# Fitting a minibinder to the loops of a cyanobacterial dioxygenase

How does a small protein hold on to a surface made mostly of loops and scattered with charges? Polar groups are already comfortable in water, so a binder has to compensate for the water it displaces while finding nonpolar surface to cover. That is the problem posed by this site on an Fe2OG dioxygenase domain-containing protein from Cyanobacteriota.

The target sequence: MPIDTWFPLAVSRNLLTPDPALHERMVAQIFQWRGDLWANPSGESAWTGDMNGVALVHEHPDFAWLRSQVEVEALQFCQALGFQTEALQLWIQRSWPVVSEPGQSIGAHHHPNAHLSAIYYLNGSGDPELGALRIFDDRPRNELVPGLAVGYGEVIAEEAALNQAWIDYPPQAGLLLLFPASTRHGVTENLTDLTRLSVSFDLYLTARSATELAPEYLAPPVNRWSPIQLR

The starting design, a 76-residue minibinder: MKYFKFIKELPSGMLKYAAEDKKGKIYYLFIQEKPKYYAVVVLLPNGERVKARVPNTPDGLEIAQEVGEEILEKYL

Folding the sequences together gives this model.
Amino acid sequence: MPIDTWFPLAVSRNLLTPDPALHERMVAQIFQWRGDLWANPSGESAWTGDMNGVALVHEHPDFAWLRSQVEVEALQFCQALGFQTEALQLWIQRSWPVVSEPGQSIGAHHHPNAHLSAIYYLNGSGDPELGALRIFDDRPRNELVPGLAVGYGEVIAEEAALNQAWIDYPPQAGLLLLFPASTRHGVTENLTDLTRLSVSFDLYLTARSATELAPEYLAPPVNRWSPIQLR
Amino acid sequence: MKYFKFIKELPSGMLKYAAEDKKGKIYYLFIQEKPKYYAVVVLLPNGERVKARVPNTPDGLEIAQEVGEEILEKYL
């Protein structure tokens, strides 16, 4: 039976090869930032830099190469999505390390204050047990009956490519992922004895100019926003 | 344990078990002791994870193993 599929989610995937000495400096710097902090407030949650005052990793010299790769990938991803990037300004809003020790995870969420998310893995060899990025299907268009496509061993067949409730991206050293920030995702439990290391980026899109008519759906460049004084 | 067989203890202290059903599908059980509870994770063949917590009383590990077995039995 011929079946057409339409309106896919787009995820960019690129396997990078950093200089080994640079890789070691990034790893060392992440552990220095974490210091003695082991988890975000509970022992079950991975430690994340953004909740601990480390939210501008891309400004650190040892992360300049990674920043440049993310900038290139973000531009290419917008072009692949069909945008005329000459009309857009891309911004790195935040960037932070994530350290997931054995038994830790990050629950399902999305980034409401960003337009693109990027994740760079510092380690892993494709083992999903190390803590995979899990992307969820929030629009299960083909389930026909709410909840029918749910549950191992229920009505849904094991090989149901048109009714996957999630997709996993296992950690692999050098892997850079980019996807729309509205995409619900999490990090599965680290079921290994290794520490999982990654860096996340929140990216934002604006108009390129504030001095000409911008599309109504795009904010002007962030450097043209005026702060309201707190008094 | 009726179905799960012990595989190894990871250096972190996390315990790994495996079981196979009649169709040859492999299930894993992971048990990790935390300060106040045992974390129980059953990994299903499709990647789904079924989780539970058991108080870390003196018999908590045995209870965690029983919980893992009860979870597995739903799929056998």

The structures and binding effects here are all model predictions, and experiments might disagree.

The binder presents a sheet of strands to a site that includes the target's acidic E44, E129, E189 and D193, along with its more hydrophobic P102, Y152 and L191. Each variant is built from, and compared with, the current lead, meaning the best design so far. Every change is made in the binder.

## P11N/S12T/L44Y

Does P11N/S12T/L44Y gain or lose affinity for the target? Neither: predicted affinity is about the same.

In a binder loop, P11 rests against target D193 and S12 against target P102. N11 and T12 keep those contacts and add hydrogen bonds to D193. On strand 4, however, Y44 gives up the contact that L44 makes with target Y152. Gain and loss may cancel, and the starting design remains the current lead.

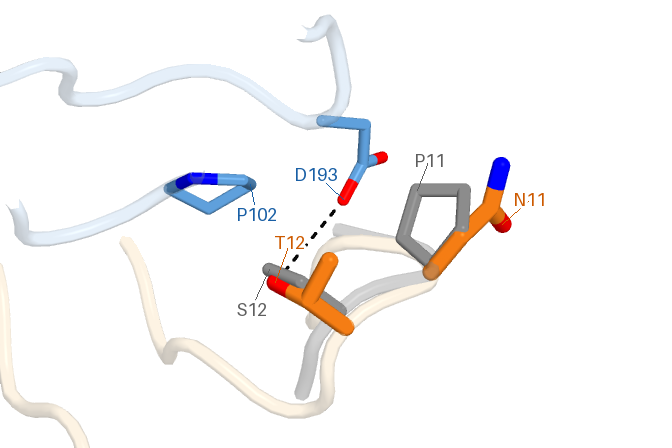
S12T and P11N beside target P102 and D193, with old side chains in gray, new ones in orange and target residues in blue. In every panel, a dashed line is a polar contact in that particular model; the text goes by what most predictions agree on, which may be fewer bonds.

## Q32M/R49M

How does predicted affinity respond to Q32M/R49M? It falls.

Binder Q32, on strand 3, hydrogen-bonds to the backbone of target P102. Binder R49, on strand 5, hydrogen-bonds to target T188, forms a salt bridge with E189 and lies against L191. Methionine cannot reproduce those polar interactions, which may explain the drop. The variant has no reliable modelled placement, though, and neither change can be singled out.

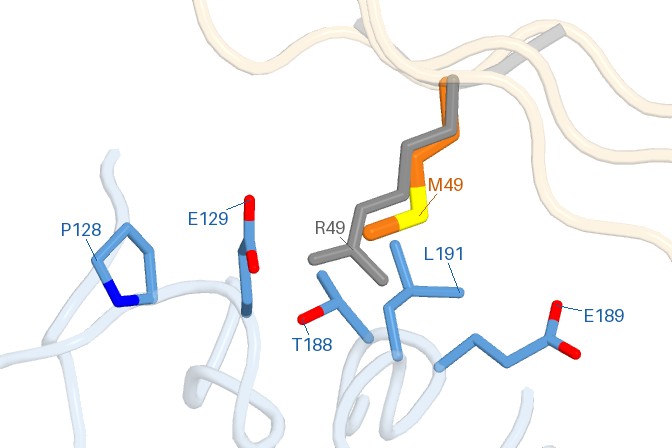
R49M among target P128, E129, T188, E189 and L191.

## Y28F/Q32L/K34F

What is the expected outcome of Y28F/Q32L/K34F? Probably diminished binding.

All three positions lie on the binder's strand 3. Y28 grazes target E129, Q32 bonds to the backbone of target P102, and K34 skims target G43, E44 and G103. Removing so many polar groups at once may suit this surface poorly, but the new arrangement is too uncertain to supply an explanation.

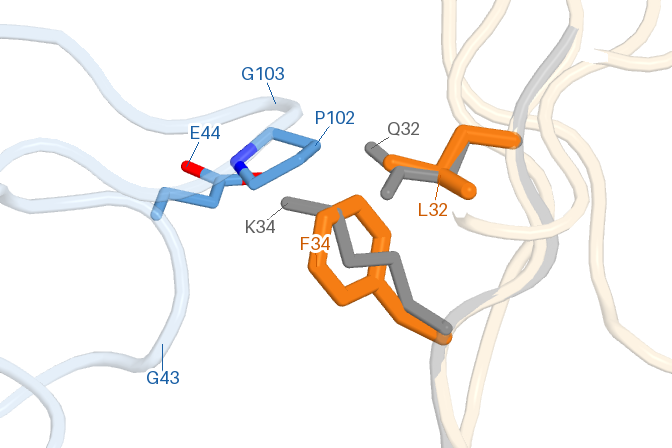
K34F and Q32L near target G43, E44, P102 and G103, with the variant laid onto the earlier design's pose.

## K25R/F30V/E48D

Is K25R/F30V/E48D at least as good as the current lead? Yes, it roughly matches it in predicted binding.

Binder R25 preserves the lysine's salt bridge to target E158, and V30 still reaches target L191 despite being smaller than phenylalanine. D48 stays against target W166 and adds a salt bridge to R134, while binder Y37 loses its packing against target E44. With no net advantage, these changes are not carried forward.

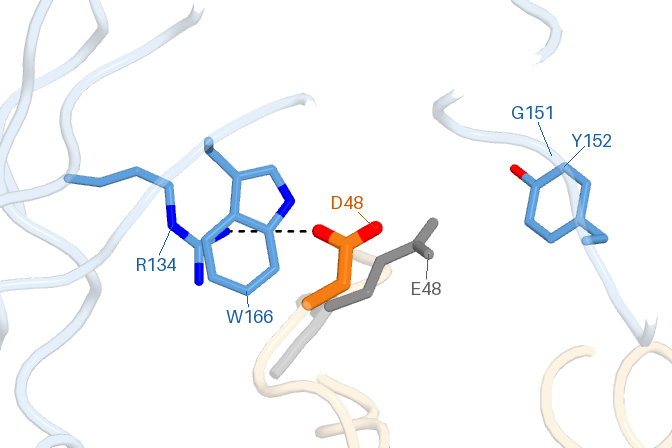
E48D with target R134, G151, Y152 and W166.

## M14I

Would M14I strengthen the binder's grip? No, the modelled grip weakens.

Binder M14, on strand 2, touches target P102 and L191. Isoleucine is also hydrophobic, but it is shorter and branches close to the backbone, so it may fit less easily in this design. That remains a guess, because the variant cannot be placed on the target with confidence.

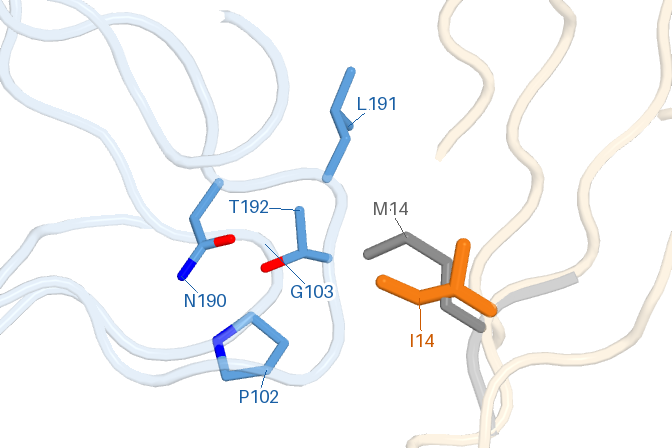
M14I near target P102, G103, N190, L191 and T192.

## Y28R

Does Y28R gain or lose affinity? Neither, according to the prediction.

Where the tyrosine on strand 3 only brushes target E129, arginine forms a salt bridge. Binder K16 already pairs with that glutamate, so another positive partner may add little. The starting design stays in place.

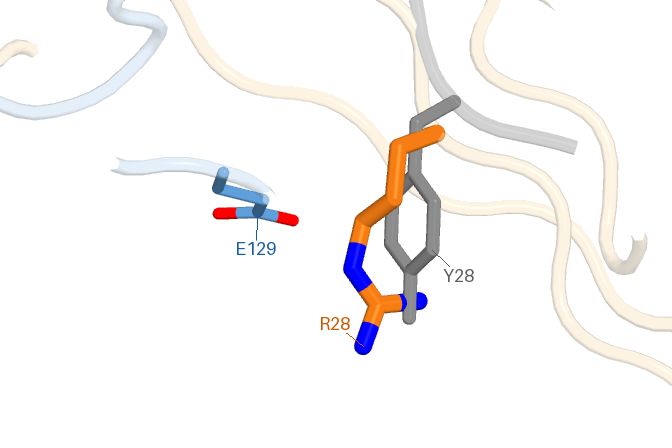
Y28R next to target E129.

## S12V

What happens to predicted affinity with S12V? It drops.

Binder S12 sits in a loop against target P102, and the valine variant yields no dependable picture of the complex. Similarly shaped threonine is tolerated in P11N/S12T/L44Y, which hints that losing the hydroxyl matters more than adding a branch.

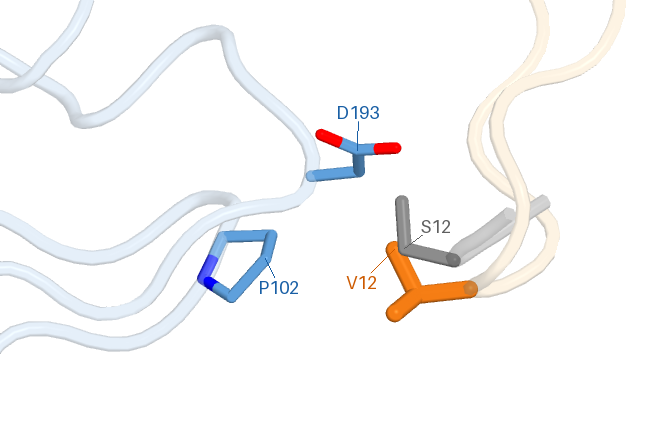
S12V alongside target P102 and D193.

## V41I

What should we expect from V41I? Probably improved binding.

On the binder's strand 4, valine contacts target L191, whereas isoleucine lies against target E189. The extra carbon may fill the space beside this target loop more snugly, since even glutamate offers a nonpolar stretch to lean on. The V41I variant becomes the current lead.

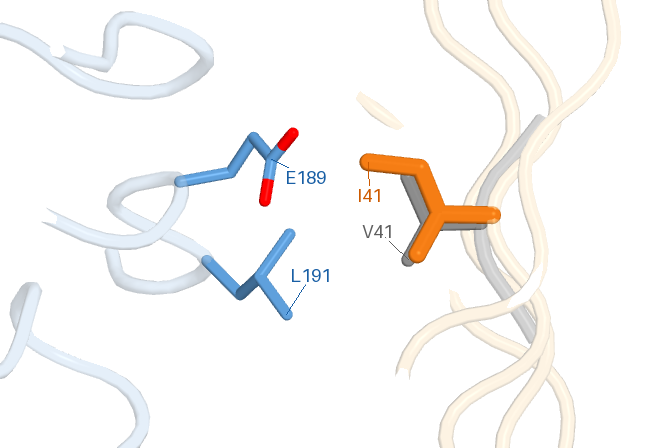
V41I with target E189 and L191.

## Y28R/K34Y/A39K

Does Y28R/K34Y/A39K clear the bar set by the current lead? Yes, and it is predicted to surpass it.

Binder A39, on strand 4, has no lasting contact with the target, but K39 reaches out to form salt bridges with target E44 and E189. Y34 settles against target G43 and E44, which the old lysine only skims. R28 pairs with target E129, while binder K16 loses that pairing.

Since Y28R alone makes little difference in the starting design, the other two changes are the likelier contributors, although their effects cannot be separated. All three are carried forward.

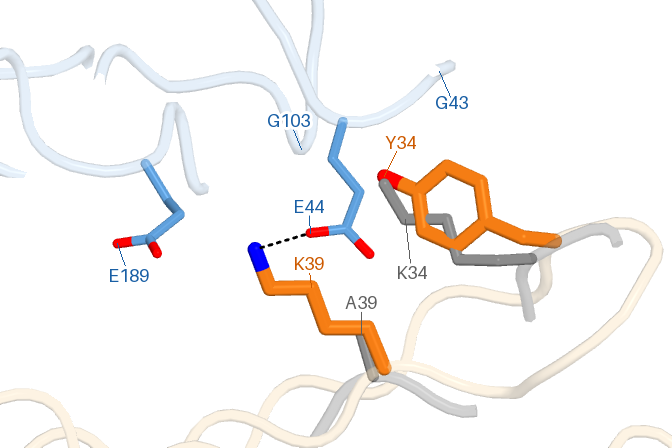
K34Y and A39K with target G43, E44, G103 and E189.

## K25R/K39N/N46F

Would K25R/K39N/N46F tighten the hold on the target? No, the computed hold loosens.

Binder R25 keeps the salt bridge to target E158, and loop position 46 trades a glancing contact with target W166 for packing against E158. Neutral N39 manages a hydrogen bond to target E44 but loses the lysine's salt bridges to E44 and E189. Binder Y37 also stops packing against E44. The missing charge is a plausible cause, though it is not tested alone.

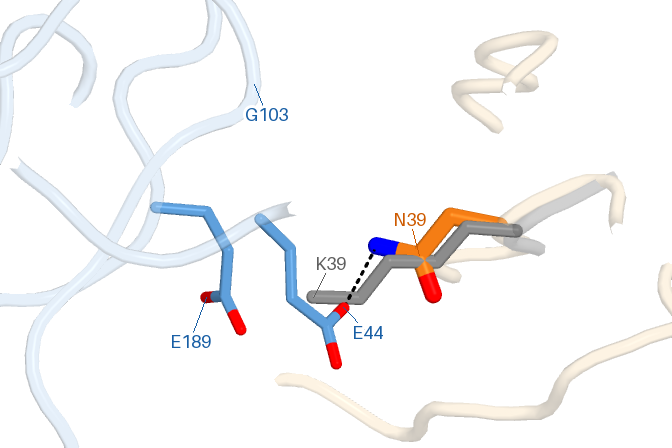
K39N near target E44, G103 and E189.

## E48G

Is affinity gained or lost with E48G? Neither: the prediction is essentially unchanged.

Binder E48, on strand 5, leans on target W166, while glycine makes only faint contact with target R134 and W166. Removing the side chain costs so little that it probably contributes little overall. The current lead keeps E48.

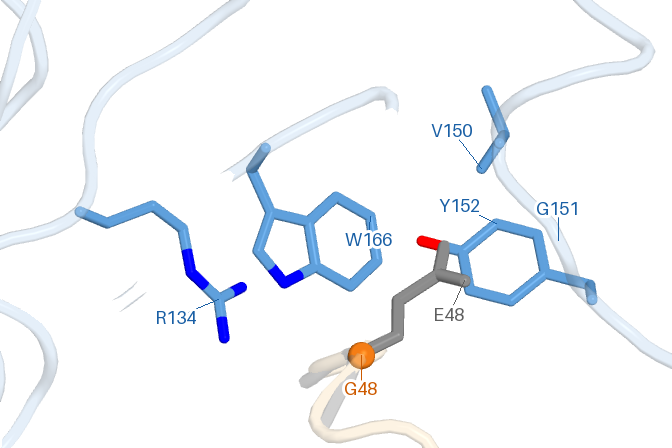
E48G with target R134, V150, G151, Y152 and W166.

## R49K

How does predicted affinity change with R49K? It falls sharply.

Binder R49 hydrogen-bonds to target T188 and the backbone of E189, pairs with E189's charge, and nestles against T188, E189 and L191. Lysine retains only the salt bridge, and binder L43 also loses contact with target E129.

Charge alone therefore seems insufficient. Arginine's flat guanidinium group can donate hydrogen bonds in several directions, which apparently outweighs its closeness to the target's positive R134.

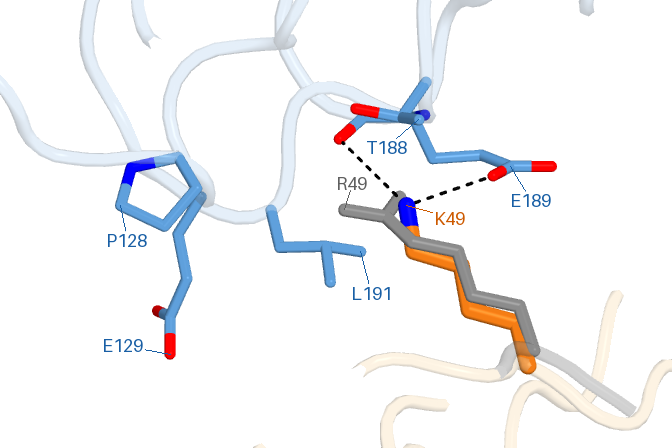
R49K among target P128, E129, T188, E189 and L191.

## Y37H

What is the expected result of Y37H? Probably unchanged binding.

On strand 4, histidine keeps the tyrosine's hydrogen bond to target E44, although neither it nor binder K39 now packs against that residue. The smaller polar ring appears adequate but offers no advantage, so Y37 stays.

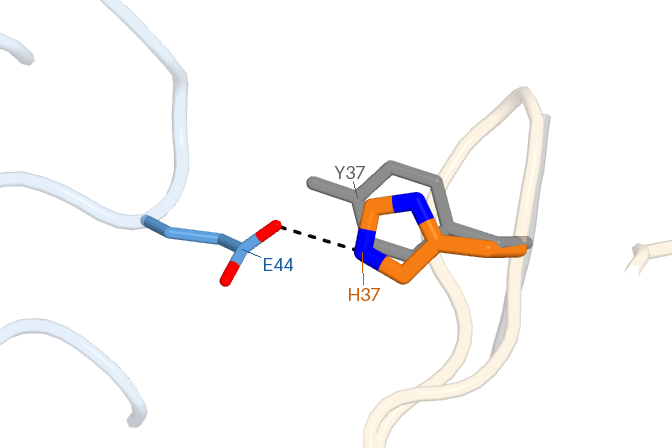
Y37H beside target E44.

## P11K/M14I

Does P11K/M14I measure up to the current lead? Yes, and its predicted binding is better.

Unlike proline, lysine has a backbone NH, and binder K11 adds a backbone hydrogen bond to target D193 while staying in contact with it. Binder position 14 shifts from target L191 to P102. Elsewhere, binder L10 reaches D193, K16 regains its salt bridge to target E129, and Y34 leaves target G43.

M14I alone does worse in the starting design, so its effect may depend on the neighboring loop or on the changes adopted since. N11 also makes a backbone bond to D193 in a variant with no net gain, so that bond may not be the whole explanation. Both changes are kept.

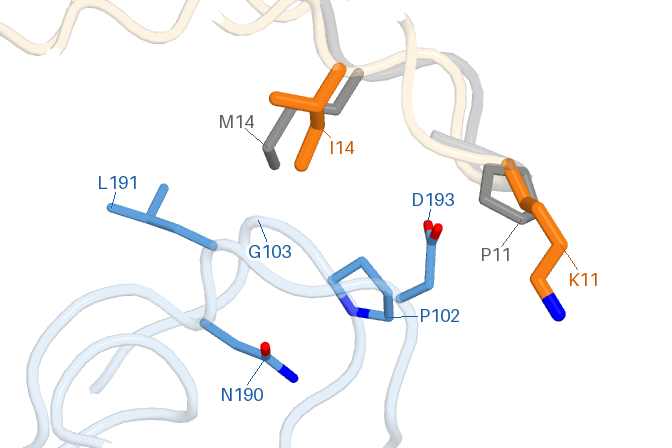
M14I and P11K with target P102, G103, N190, L191 and D193.

## I41Y

Would I41Y give a firmer grip? No, it is predicted to weaken it.

Tyrosine keeps the isoleucine's contact with target E189 and adds L191. But binder K39 loses its salt bridge to E189, and binder L43 moves from target E129 to L191. The large ring may disturb its neighbors more than its own packing is worth.

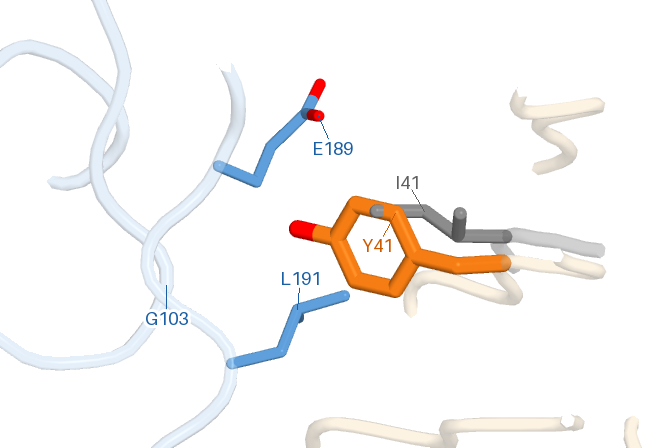
I41Y near target G103, E189 and L191.

## Q32L

Does Q32L gain or lose affinity? It gains predicted affinity.

In the current lead, binder Q32 no longer makes its original hydrogen bond and only grazes target P102 and G103. Leucine fits against G103, where the absence of a side chain leaves the backbone accessible. Binder K39 loses its packing against target E44 but keeps the salt bridge.

Replacing an underused polar group with a nonpolar contact plausibly explains the gain. The same change appears in the poorer Y28F/Q32L/K34F variant, but with different neighbors and a hydrogen bond still to lose. Here it is kept.

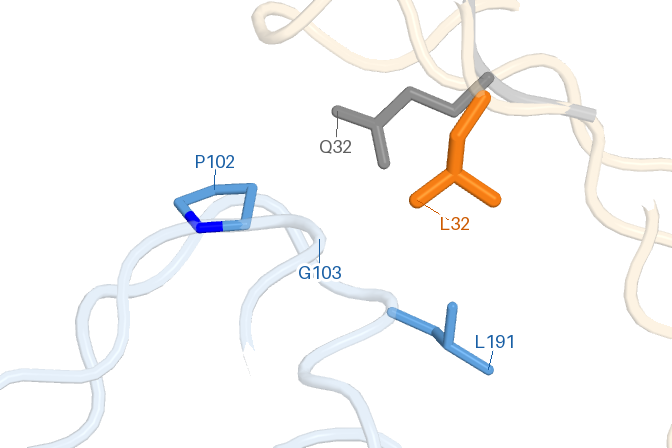
Q32L with target P102, G103 and L191.

## The resulting design

The best design overall: MKYFKFIKELKSGILKYAAEDKKGKIYRLFILEYPKYYKVIVLLPNGERVKARVPNTPDGLEIAQEVGEEILEKYL

It carries P11K/M14I/Y28R/Q32L/K34Y/A39K/V41I. Its predicted binding is far better than that of the starting design, and its interface is modelled with confidence.

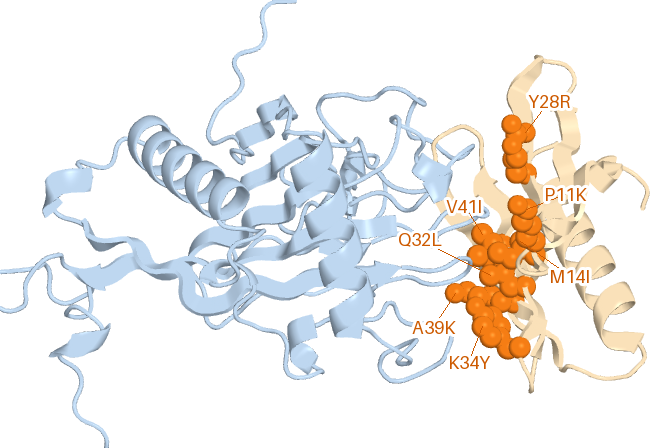
The whole final complex, with the target in pale blue, the binder in pale orange and side chains that differ from the start as orange spheres.

## What this target wants

The predictions most clearly favor arginine at binder position 49, where it combines charge, hydrogen bonds and packing at target T188, E189 and L191. Around it, the favored design meets acids with positive side chains: binder K39, K51 and R53 face target E44 or E189, K16 and R28 face target E129, and K25 faces target E158. An extra salt bridge does not guarantee a predicted gain, however.

For packing, the predictions favor medium-sized aliphatic side chains, with binder I41 against target E189 and, in this setting, L32 against target G103. The best design also places Y34 and Y37 at target E44, I14 at target P102, and the backbone of K11 and S12 within bonding reach of target D193. Binder Y27, L44, P45 and Y75 cover target Y152. Binder position 48 is forgiving, and position 37 accepts histidine.

The predictions argue against replacing binder R49, even with lysine, and against tyrosine at 41 or valine at 12. More tentatively, they disfavor removing the charge at 39. Positions 14 and 32 are best judged together with their neighbors, since the same change at either appears in both better and worse variants.